The target is ribonuclease VapC from the TACK group.

Target sequence: MPVRRESTIFVDTSAFYALEVESDVNHEAAREFLKELREGRYGTLLTTDYVLDETLTPLRLRYGVRAALEFLEKLRESASIRVVWVDEVVFEKALEYFERDEGRRWSFTDCTSFAVMELLGVEHAFAFDEDFERAGFARHP

Starting binder: MTKEEKLELVKQQFQELLEKADEEAAEAAEEADDDEDSYFGSSPESAELSAPIQREFNKELYKLLDAYREIVRQ

This is the structural model for those sequences.
């Protein structure tokens, strides 16, 4: 029997932004993958407060505070989403990733995402950022 | 137990936490029968349940993160 780690998926800023912004180049791909998520292909959707920070800011700046808060409300209404608030443990693990990034451009937010994924054993990411693959995770779509 | 054995136990507990979350997500999806406005495989009808579920997840998660930290400090 294969391990069921495939059911949890981490959701990155690039995925949230693509879903919320119709003009994003990845909008259609994100919408198509959302259908798979809605069909139960993956169980839990995992993210962090750092990812929410990265998502809320450009939404507010480009589309106003109401649009940003509507995005947050959609997340809060979901029983399938879990938000990890980055604490000292996650932060210190993220620093280990951050120190490895010689010749790469991993943001610290990406490093906190990698830290959460490693600590919790999450292999899959909903992201349009190639750095998730470079860090050793299975990126979708 | 050795340090490595303690770490393996905590990793198993993280997995068990996620398995429980996956079951809760599947249950919420069964109650959802709508709708184009659903986000991430859920429905607005499950909104009342989401806050308690998130709080319990966080409570257990931080217990495990604290345990992990105590082990790695050894």
């Amino acid at each position: 029997m294969p391990v069921r780690r495939e059911s949890t998926i981490f959701v990155d800023t690039s995925a949230f932004y693509a879903l919320e912004v119709e003009s994003d180049v990845n909008h259609e791909a994100a919408r198509e993958f959302l259908k798979e998520l809605r069909e139960g292909r993956y169980g839990t959707l995992l993210t962090t407060d750092y990812v929410l920070d990265e998502t809320l800011t450009p939404l507010r700046l480009r589309y106003g505070v109401r649009a940003a808060l509507e995005f947050l409300e959609k997340l809060r209404e979901s029983a399938s989403i879990r938000v990890v608030w980055v604490d000292e443990v996650v932060f210190e693990k993220a620093l280990e990733y951050f120190e490895r990034d010689e010749g790469r451009r991993w943001s610290f937010t990406d490093c906190t995402s990698f830290a959460v994924m490693e600590l919790l054993g999450v292999e899959h990411a909903f992201a349009f950022d190639e750095d998730f693959e470079r860090a050793g995770f299975a990126r979708h779509p | 137990m050795t340090k490595e054995e303690k770490l393996e136990l905590v990793k198993q507990q993280f997995q068990e936490l996620l398995e429980k979350a996956d079951e809760e997500a599947a249950e919420a999806a069964e109650e959802a029968d709508d709708d184009e406005d659903s986000y991430f495989g859920s429905s607005p009808e499950s909104a009342e349940l989401s806050a308690p579920i998130q709080r319990e997840f966080n409570k257990e998660l931080y217990k495990l993160l604290d345990a992990y930290r105590e082990i790695v400090r050894q």

Every structure and change in binding here comes from computational prediction, not from lab measurement.

## Mutant 1: A26W, F40Y, S50N

Binder A26 has no lasting contact, F40 rests against target L34, L45 and I81, and S50 hydrogen-bonds to target R76's backbone. Do these changes strengthen or weaken the complex?

Result: They are predicted to strengthen it, and this becomes the working design. W26 covers target R5, G40, Y42 and G43. Y40 meets target L37, R38, L45 and S80 and hydrogen-bonds to Y42's backbone. N50 bonds to target backbone from R76 to S78. Any of the three could contribute.

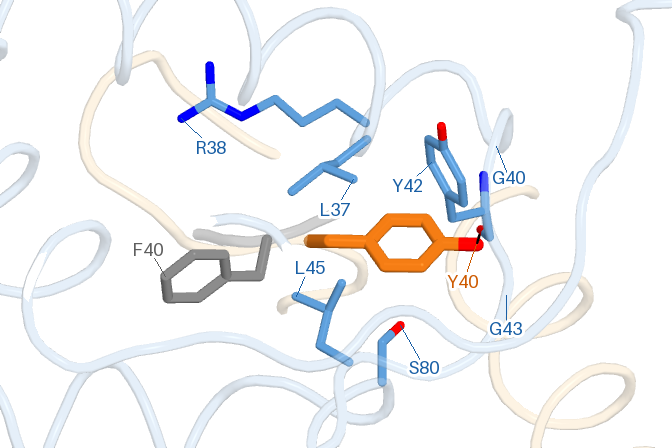
F40Y near target L37, R38, Y42 and L45, with the old side chain gray, the new one orange and target residues blue. Throughout, dashed lines are the polar contacts of just the one model drawn; the text follows the consensus of the predictions, so the two can differ.

## Mutant 2: D22L, N50T

Binder D22 hydrogen-bonds to target T8 and T44, and N50 to the R76–S78 backbone. Would these changes make the binder better?

Result: Probably not; it looks worse. Leucine cannot make aspartate's side-chain hydrogen bonds, and the shorter T50 bonds only to target R76. Both losses plausibly matter.

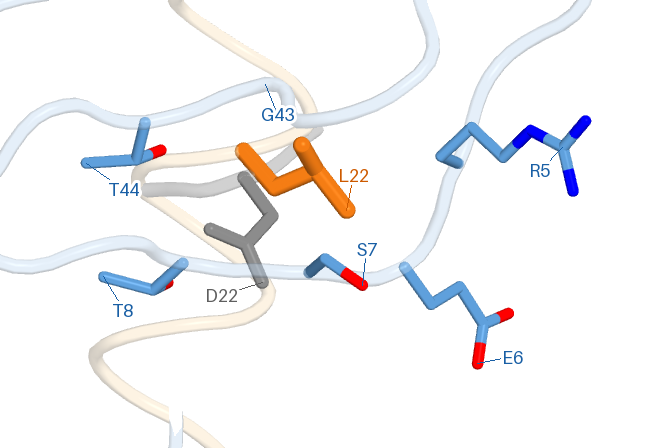
D22L beside target S7, T8 and T44.

## Mutant 3: E36I, N50Q

Binder E36 forms a salt bridge with target R31, while N50 holds the target's R76–S78 backbone. Do these changes improve recognition?

Result: No, predicted recognition worsens sharply. The binder shifts, I36 loses the salt bridge, and Q50 touches target A79 without those backbone bonds. Glutamine keeps the amide but may be too long to place it.

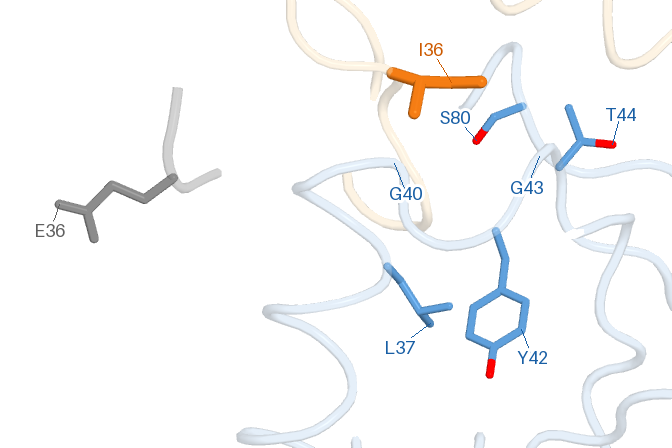
E36I near target L37, T44 and S80, with the old binder laid onto the new pose.

## Mutant 4: F14Y, D37I, G41Q

Binder F14 touches target L119 and L120, D37 pairs with target R31, and G41 bonds backbone to backbone with target A79. Do the changes weaken or strengthen binding?

Result: They greatly weaken predicted binding. Y14 keeps its neighbors, but I37 and Q41 lose their hold. The binder's loop may need aspartate's charge, glycine's flexibility, or both.

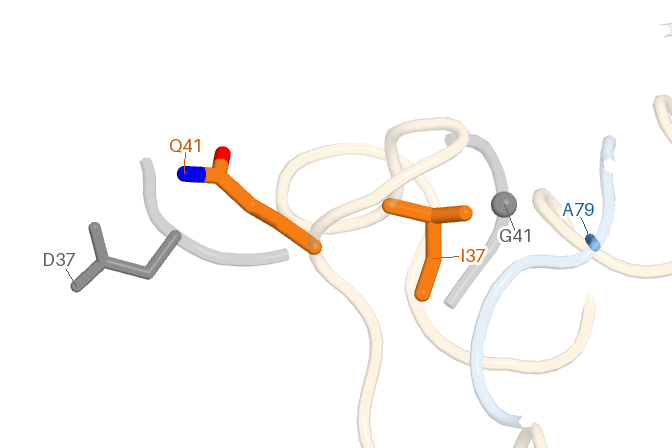
G41Q and D37I with target A79, the old binder laid onto the new pose.

## Mutant 5: Y39W, N50F, Q54V

Binder Y39 sits among target F16, L19 and F71 and hydrogen-bonds to E20. N50 bonds to the target's R76–S78 backbone, and Q54 to that of V83. Is the complex stronger or weaker with these changes?

Result: Weaker, by prediction. All three replacements still touch the target but lose those hydrogen bonds, suggesting that nonpolar contact alone is a poor substitute.

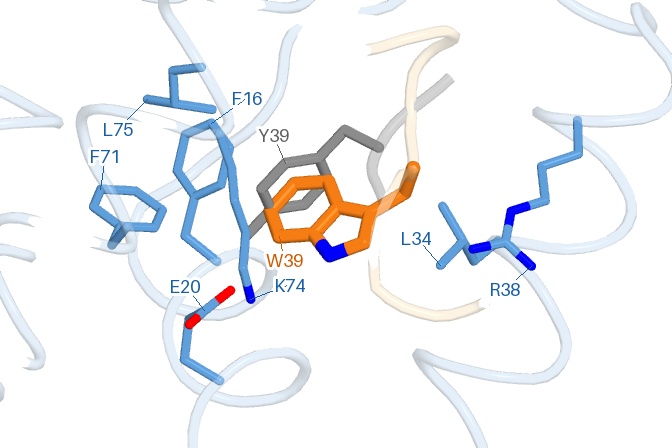
Y39W among target F16, E20, L34 and F71.

## Mutant 6: A21S, D35N

Binder A21 lies against target T44, and D35 bonds to target R38 through its own backbone. Would this pair make a better binder?

Result: Probably not; it looks unchanged. S21 adds hydrogen bonds to target T44 and R82, perhaps merely replacing bonds to water. N35 keeps the backbone bond, which needs no side-chain charge.

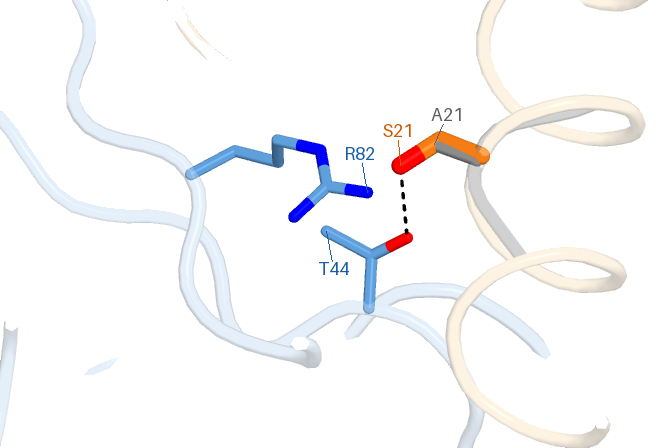
A21S beside target T44 and R82.

## Mutant 7: A25I, F57L

Binder A25 nestles against target G43 and S80, and F57 against target L46 and R82. Does recognition improve?

Result: No, it is predicted to be far worse. The binder has no reliable placement, so new contacts cannot be read. A branched side chain at 25 or the missing ring at 57 could be responsible.

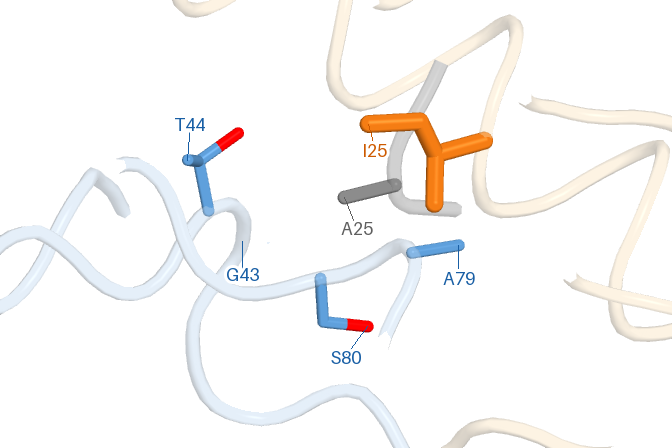
A25I with target G43, T44, A79 and S80.

## Mutant 8: W26Y, S46K, L65R

Binder W26 spans target R5, G40, Y42 and G43, S46 touches target E77, and L65 meets target V89 and V90. Does this set weaken or strengthen binding?

Result: It weakens modelled binding. Y26 touches only target R41, and K46 finds no partner. R65 gains a salt bridge with target D87 but leaves V89, possibly a poor trade on a hydrophobic patch.

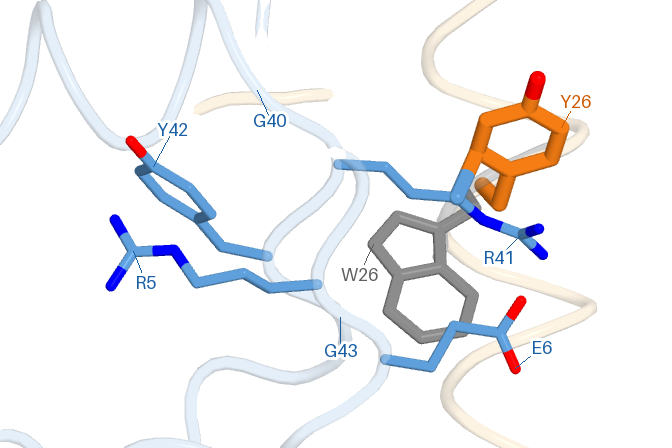
W26Y near target R5, G40, R41 and Y42.

## Mutant 9: W26I, Y40L

Binder W26 bonds to the backbone of target G40 and Y42, while Y40 lies among target L37, R38 and L45. Do these changes strengthen or weaken the complex?

Result: Neither, in the prediction. L40 occupies much the same pocket and keeps the backbone bonds to target S78 and S80, so a ring seems optional there. I26 loses tryptophan's contacts; either they matter little or gains elsewhere compensate.

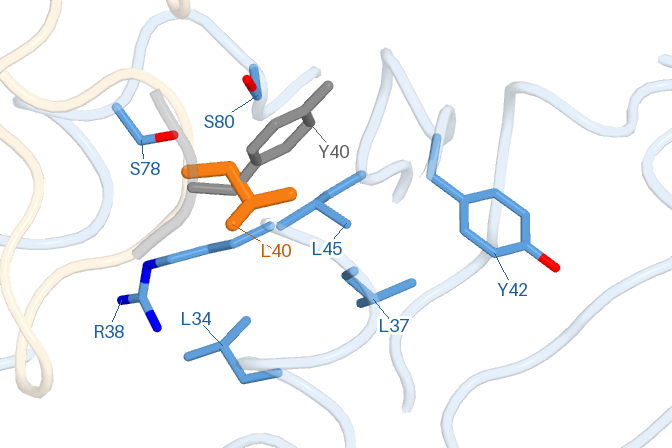
Y40L among target L34, L37, R38 and L45.

## Mutant 10: A25S, Y68S, R69I

Binder A25 touches target G43 and S80, Y68 leans on target V89 and L119, and R69 forms a salt bridge with target E88. Would the binder be better with these changes?

Result: Probably not; it looks much worse. S25 gains hydrogen bonds to target G43, T44 and S80, but S68 loses contact and I69 gives up the salt bridge. Removing the large ring at 68 is a plausible cause, though it is not isolated.

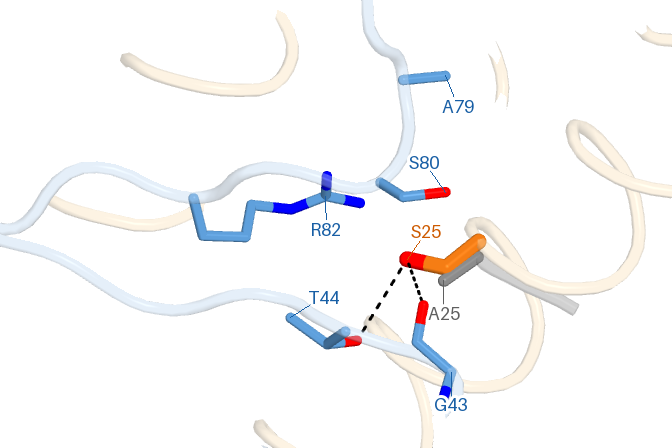
A25S beside target G43, T44 and S80.

## Mutant 11: E30K, N58Y, Y68I

Binder E30 grazes target R5, N58 brushes target V83–W85, and Y68 touches target V89 and L119. Do these changes confer better recognition?

Result: No, computed recognition falls steeply. I68 keeps its neighbors, K30 makes no lasting contact, and Y58 presses against target R82 and V83. The binder shifts, perhaps to accommodate that bulky ring.

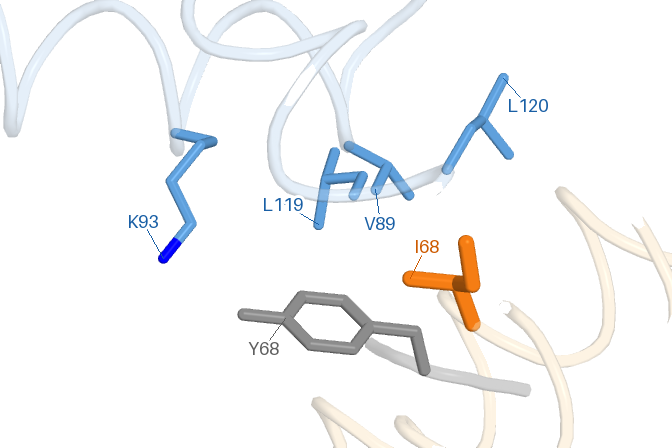
Y68I near target V89, K93 and L119.

## Mutant 12: L18D, A21D, E36L

Binder L18 rests on target T8 and L120, A21 on target T44, and E36 pairs with target R31. Is binding weakened or strengthened?

Result: Greatly weakened, by prediction. D21 gains a salt bridge with target R82, but L36 loses the one with R31, and D18 leaves target L120. Putting a charge beside that leucine is probably costly.

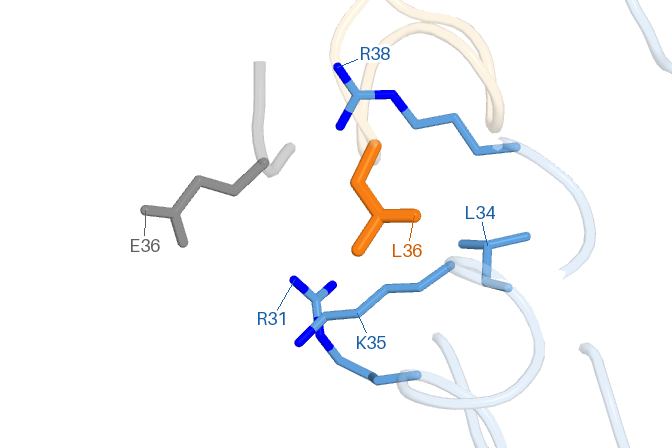
E36L near target R31, L34, K35 and R38, with the old binder laid onto the new pose.

## Mutant 13: A21H, F57Y, L65F

Binder A21 touches target T44, F57 meets target L46 and R82, and L65 meets target V89 and V90. Do larger side chains strengthen or weaken the complex?

Result: These are predicted to weaken it severely. F65 reaches further, to target V84, D87 and L120, but H21 leaves target T44 and Y57 leaves L46. The extra bulk may disturb a close fit.

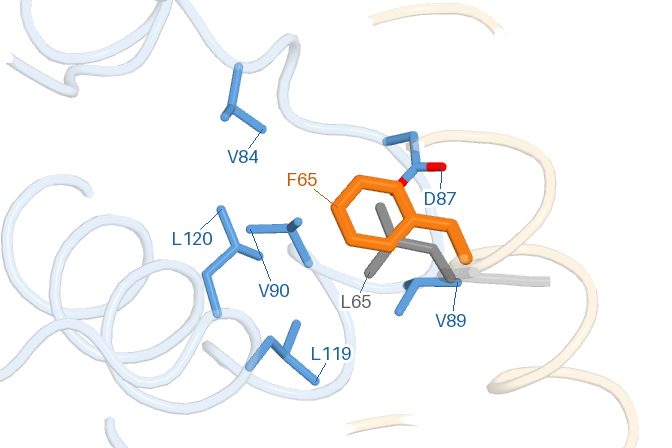
L65F among target V84, V89, V90 and L120.

## Mutant 14: L18Y, D35N

Binder L18 contacts target T8 and L120, and D35's backbone bonds to target R38. Would these changes improve the binder?

Result: Probably not; it looks far worse. Both residues keep their partners, but nearby binder Q15, A21 and D22 lose contacts. D35N was tolerated in mutant 6, so suspicion falls on Y18, whose ring may displace the first helix.

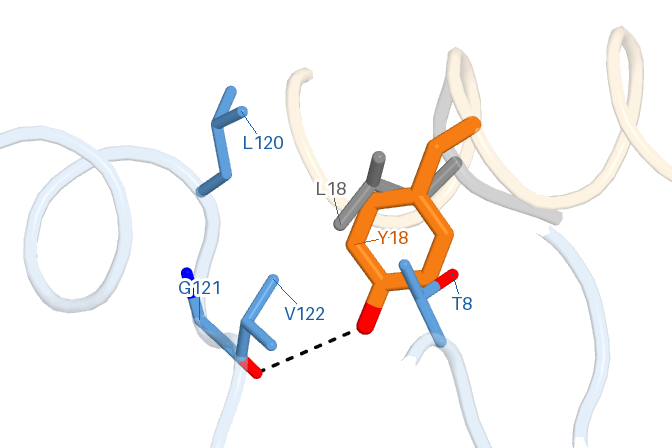
L18Y beside target T8, L120 and V122.

## Mutant 15: N58R, L61E, L65A

Binder N58 lightly touches target V83–W85, L61 sits against target V84 and L120, and L65 against target V89 and V90. Does recognition improve?

Result: No, predicted recognition is much poorer. R58 rests on target W85, E61 brings its negative charge close to target D87, and A65 scarcely reaches the surface. Repulsion and lost hydrophobic contact probably both hurt.

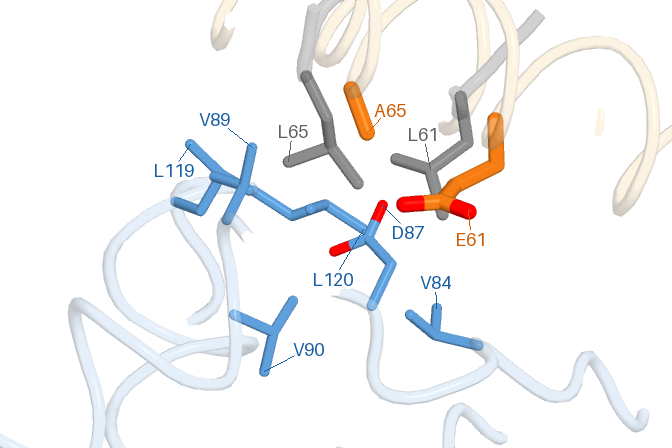
L65A and L61E near target V84, D87, V89 and L120.

## Mutant 16: E24K, A25L

Binder E24 forms a salt bridge with target R82, and A25 touches target G43 and S80. Does this pair weaken or strengthen binding?

Result: Neither; predicted binding is steady. K24 loses the salt bridge, while L25 keeps alanine's neighbors and adds target A79. The bridge seems dispensable, and size alone is unlikely to explain mutant 7.

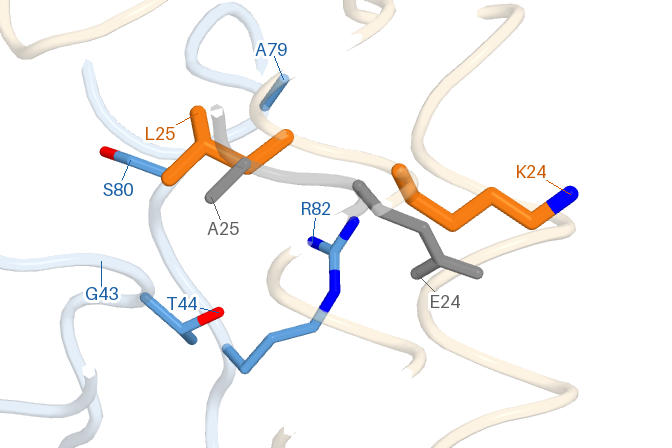
A25L and E24K near target G43, A79, S80 and R82.

## Mutant 17: A25S, Y40P

Binder A25 lies against target G43 and S80, and Y40 sits among target L37, R38 and L45, bonding to Y42's backbone. Does the complex get stronger or weaker?

Result: Stronger, by prediction, and this is the new working design. S25 hydrogen-bonds to target T44 and, through its backbone, to S80. P40 gives up the Y42 bond but keeps the pocket and the backbone bonds to target S78 and S80. Proline may stiffen the loop in a useful shape. Neither change is isolated, though A25S now looks an unlikely culprit in mutant 10.

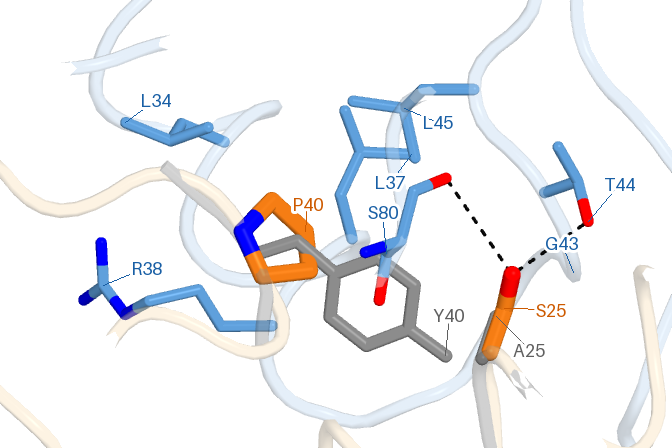
Y40P and A25S near target L37, R38, T44, L45 and S80.

## Mutant 18: D33T, E45G, N58A

Binder D33 and E45 have no persistent target contacts, while N58 now hydrogen-bonds to target V83's backbone. Would these changes make the binder better?

Result: Probably not; it looks far worse, with no dependable bound position. A58 cannot make asparagine's side-chain bond, and glycine just ahead of the second helix may loosen the binder, but there are no contacts to settle the cause.

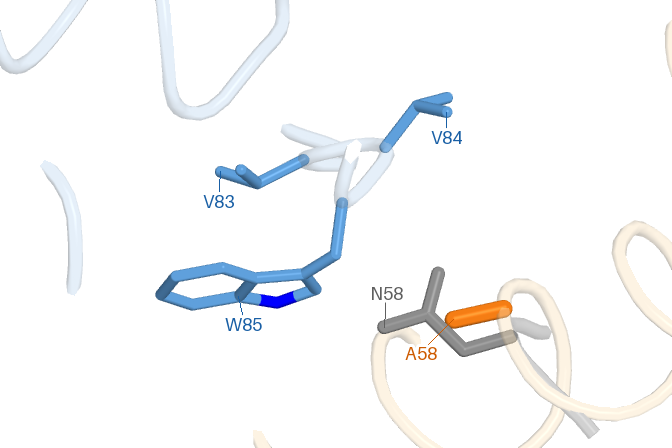
N58A near target V83, V84 and W85, with the mutant laid onto the earlier design's pose.

## Mutant 19: E30A, R69E

Binder E30 now forms a salt bridge with target R5, and R69 pairs with target E88 while touching V89. Do these changes improve recognition?

Result: No; predicted recognition is unaffected. Both bridges disappear, though E69 still touches target V89. These charge pairs at the edge of the interface probably contribute little.

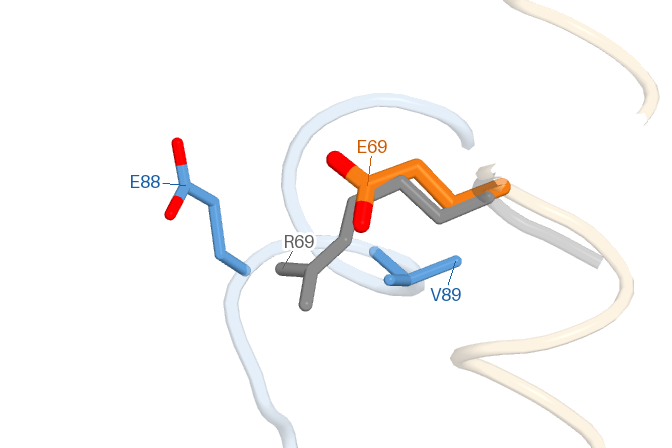
R69E beside target E88 and V89.

## What this target wants

The best design is mutant 17, predicted to bind far better than the start, with a confidently modelled interface. It differs from the start by A25S, A26W, F40P and S50N.

Final binder: MTKEEKLELVKQQFQELLEKADEESWEAAEEADDDEDSYPGSSPESAELNAPIQREFNKELYKLLDAYREIVRQ

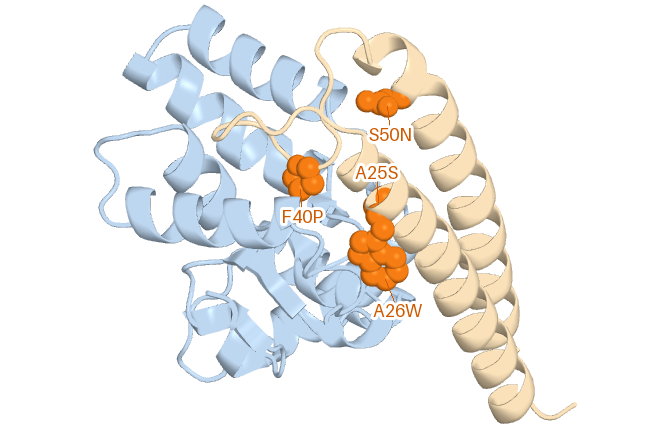
The final complex, with the target pale blue, the binder pale orange and side chains that differ from the start as orange spheres.

Since changes always came in groups, preferences at single positions are inferences.

On the binder's first helix, the predictions favor leucine at 18 against target L120, a small residue at 21, and aspartate at 22 to hydrogen-bond with target T8 and T44. Serine suits 25. W26 contacts a broad surface but may be replaceable.

In the loop, they favor acidic residues at 36 and 37 facing target R31, glycine at 41, and tyrosine at 39, which combines hydrophobic contact with a bond to target E20. The pocket at target L37 and L45 accepts several side chains at 40, with proline in the best design.

On the second helix, they favor amides at 50, 54 and 58 that bond to exposed target backbone, particularly asparagine at 50. F57, L61, L65 and Y68 supply hydrophobic contact with target L46, V84, V89, V90, L119 and L120.

The predictions argue against charges on that hydrophobic surface, rings at 18 or 21, and trading well-placed hydrogen bonds for nonpolar bulk. The salt bridges from binder 24, 30 and 69 look the easiest to give up.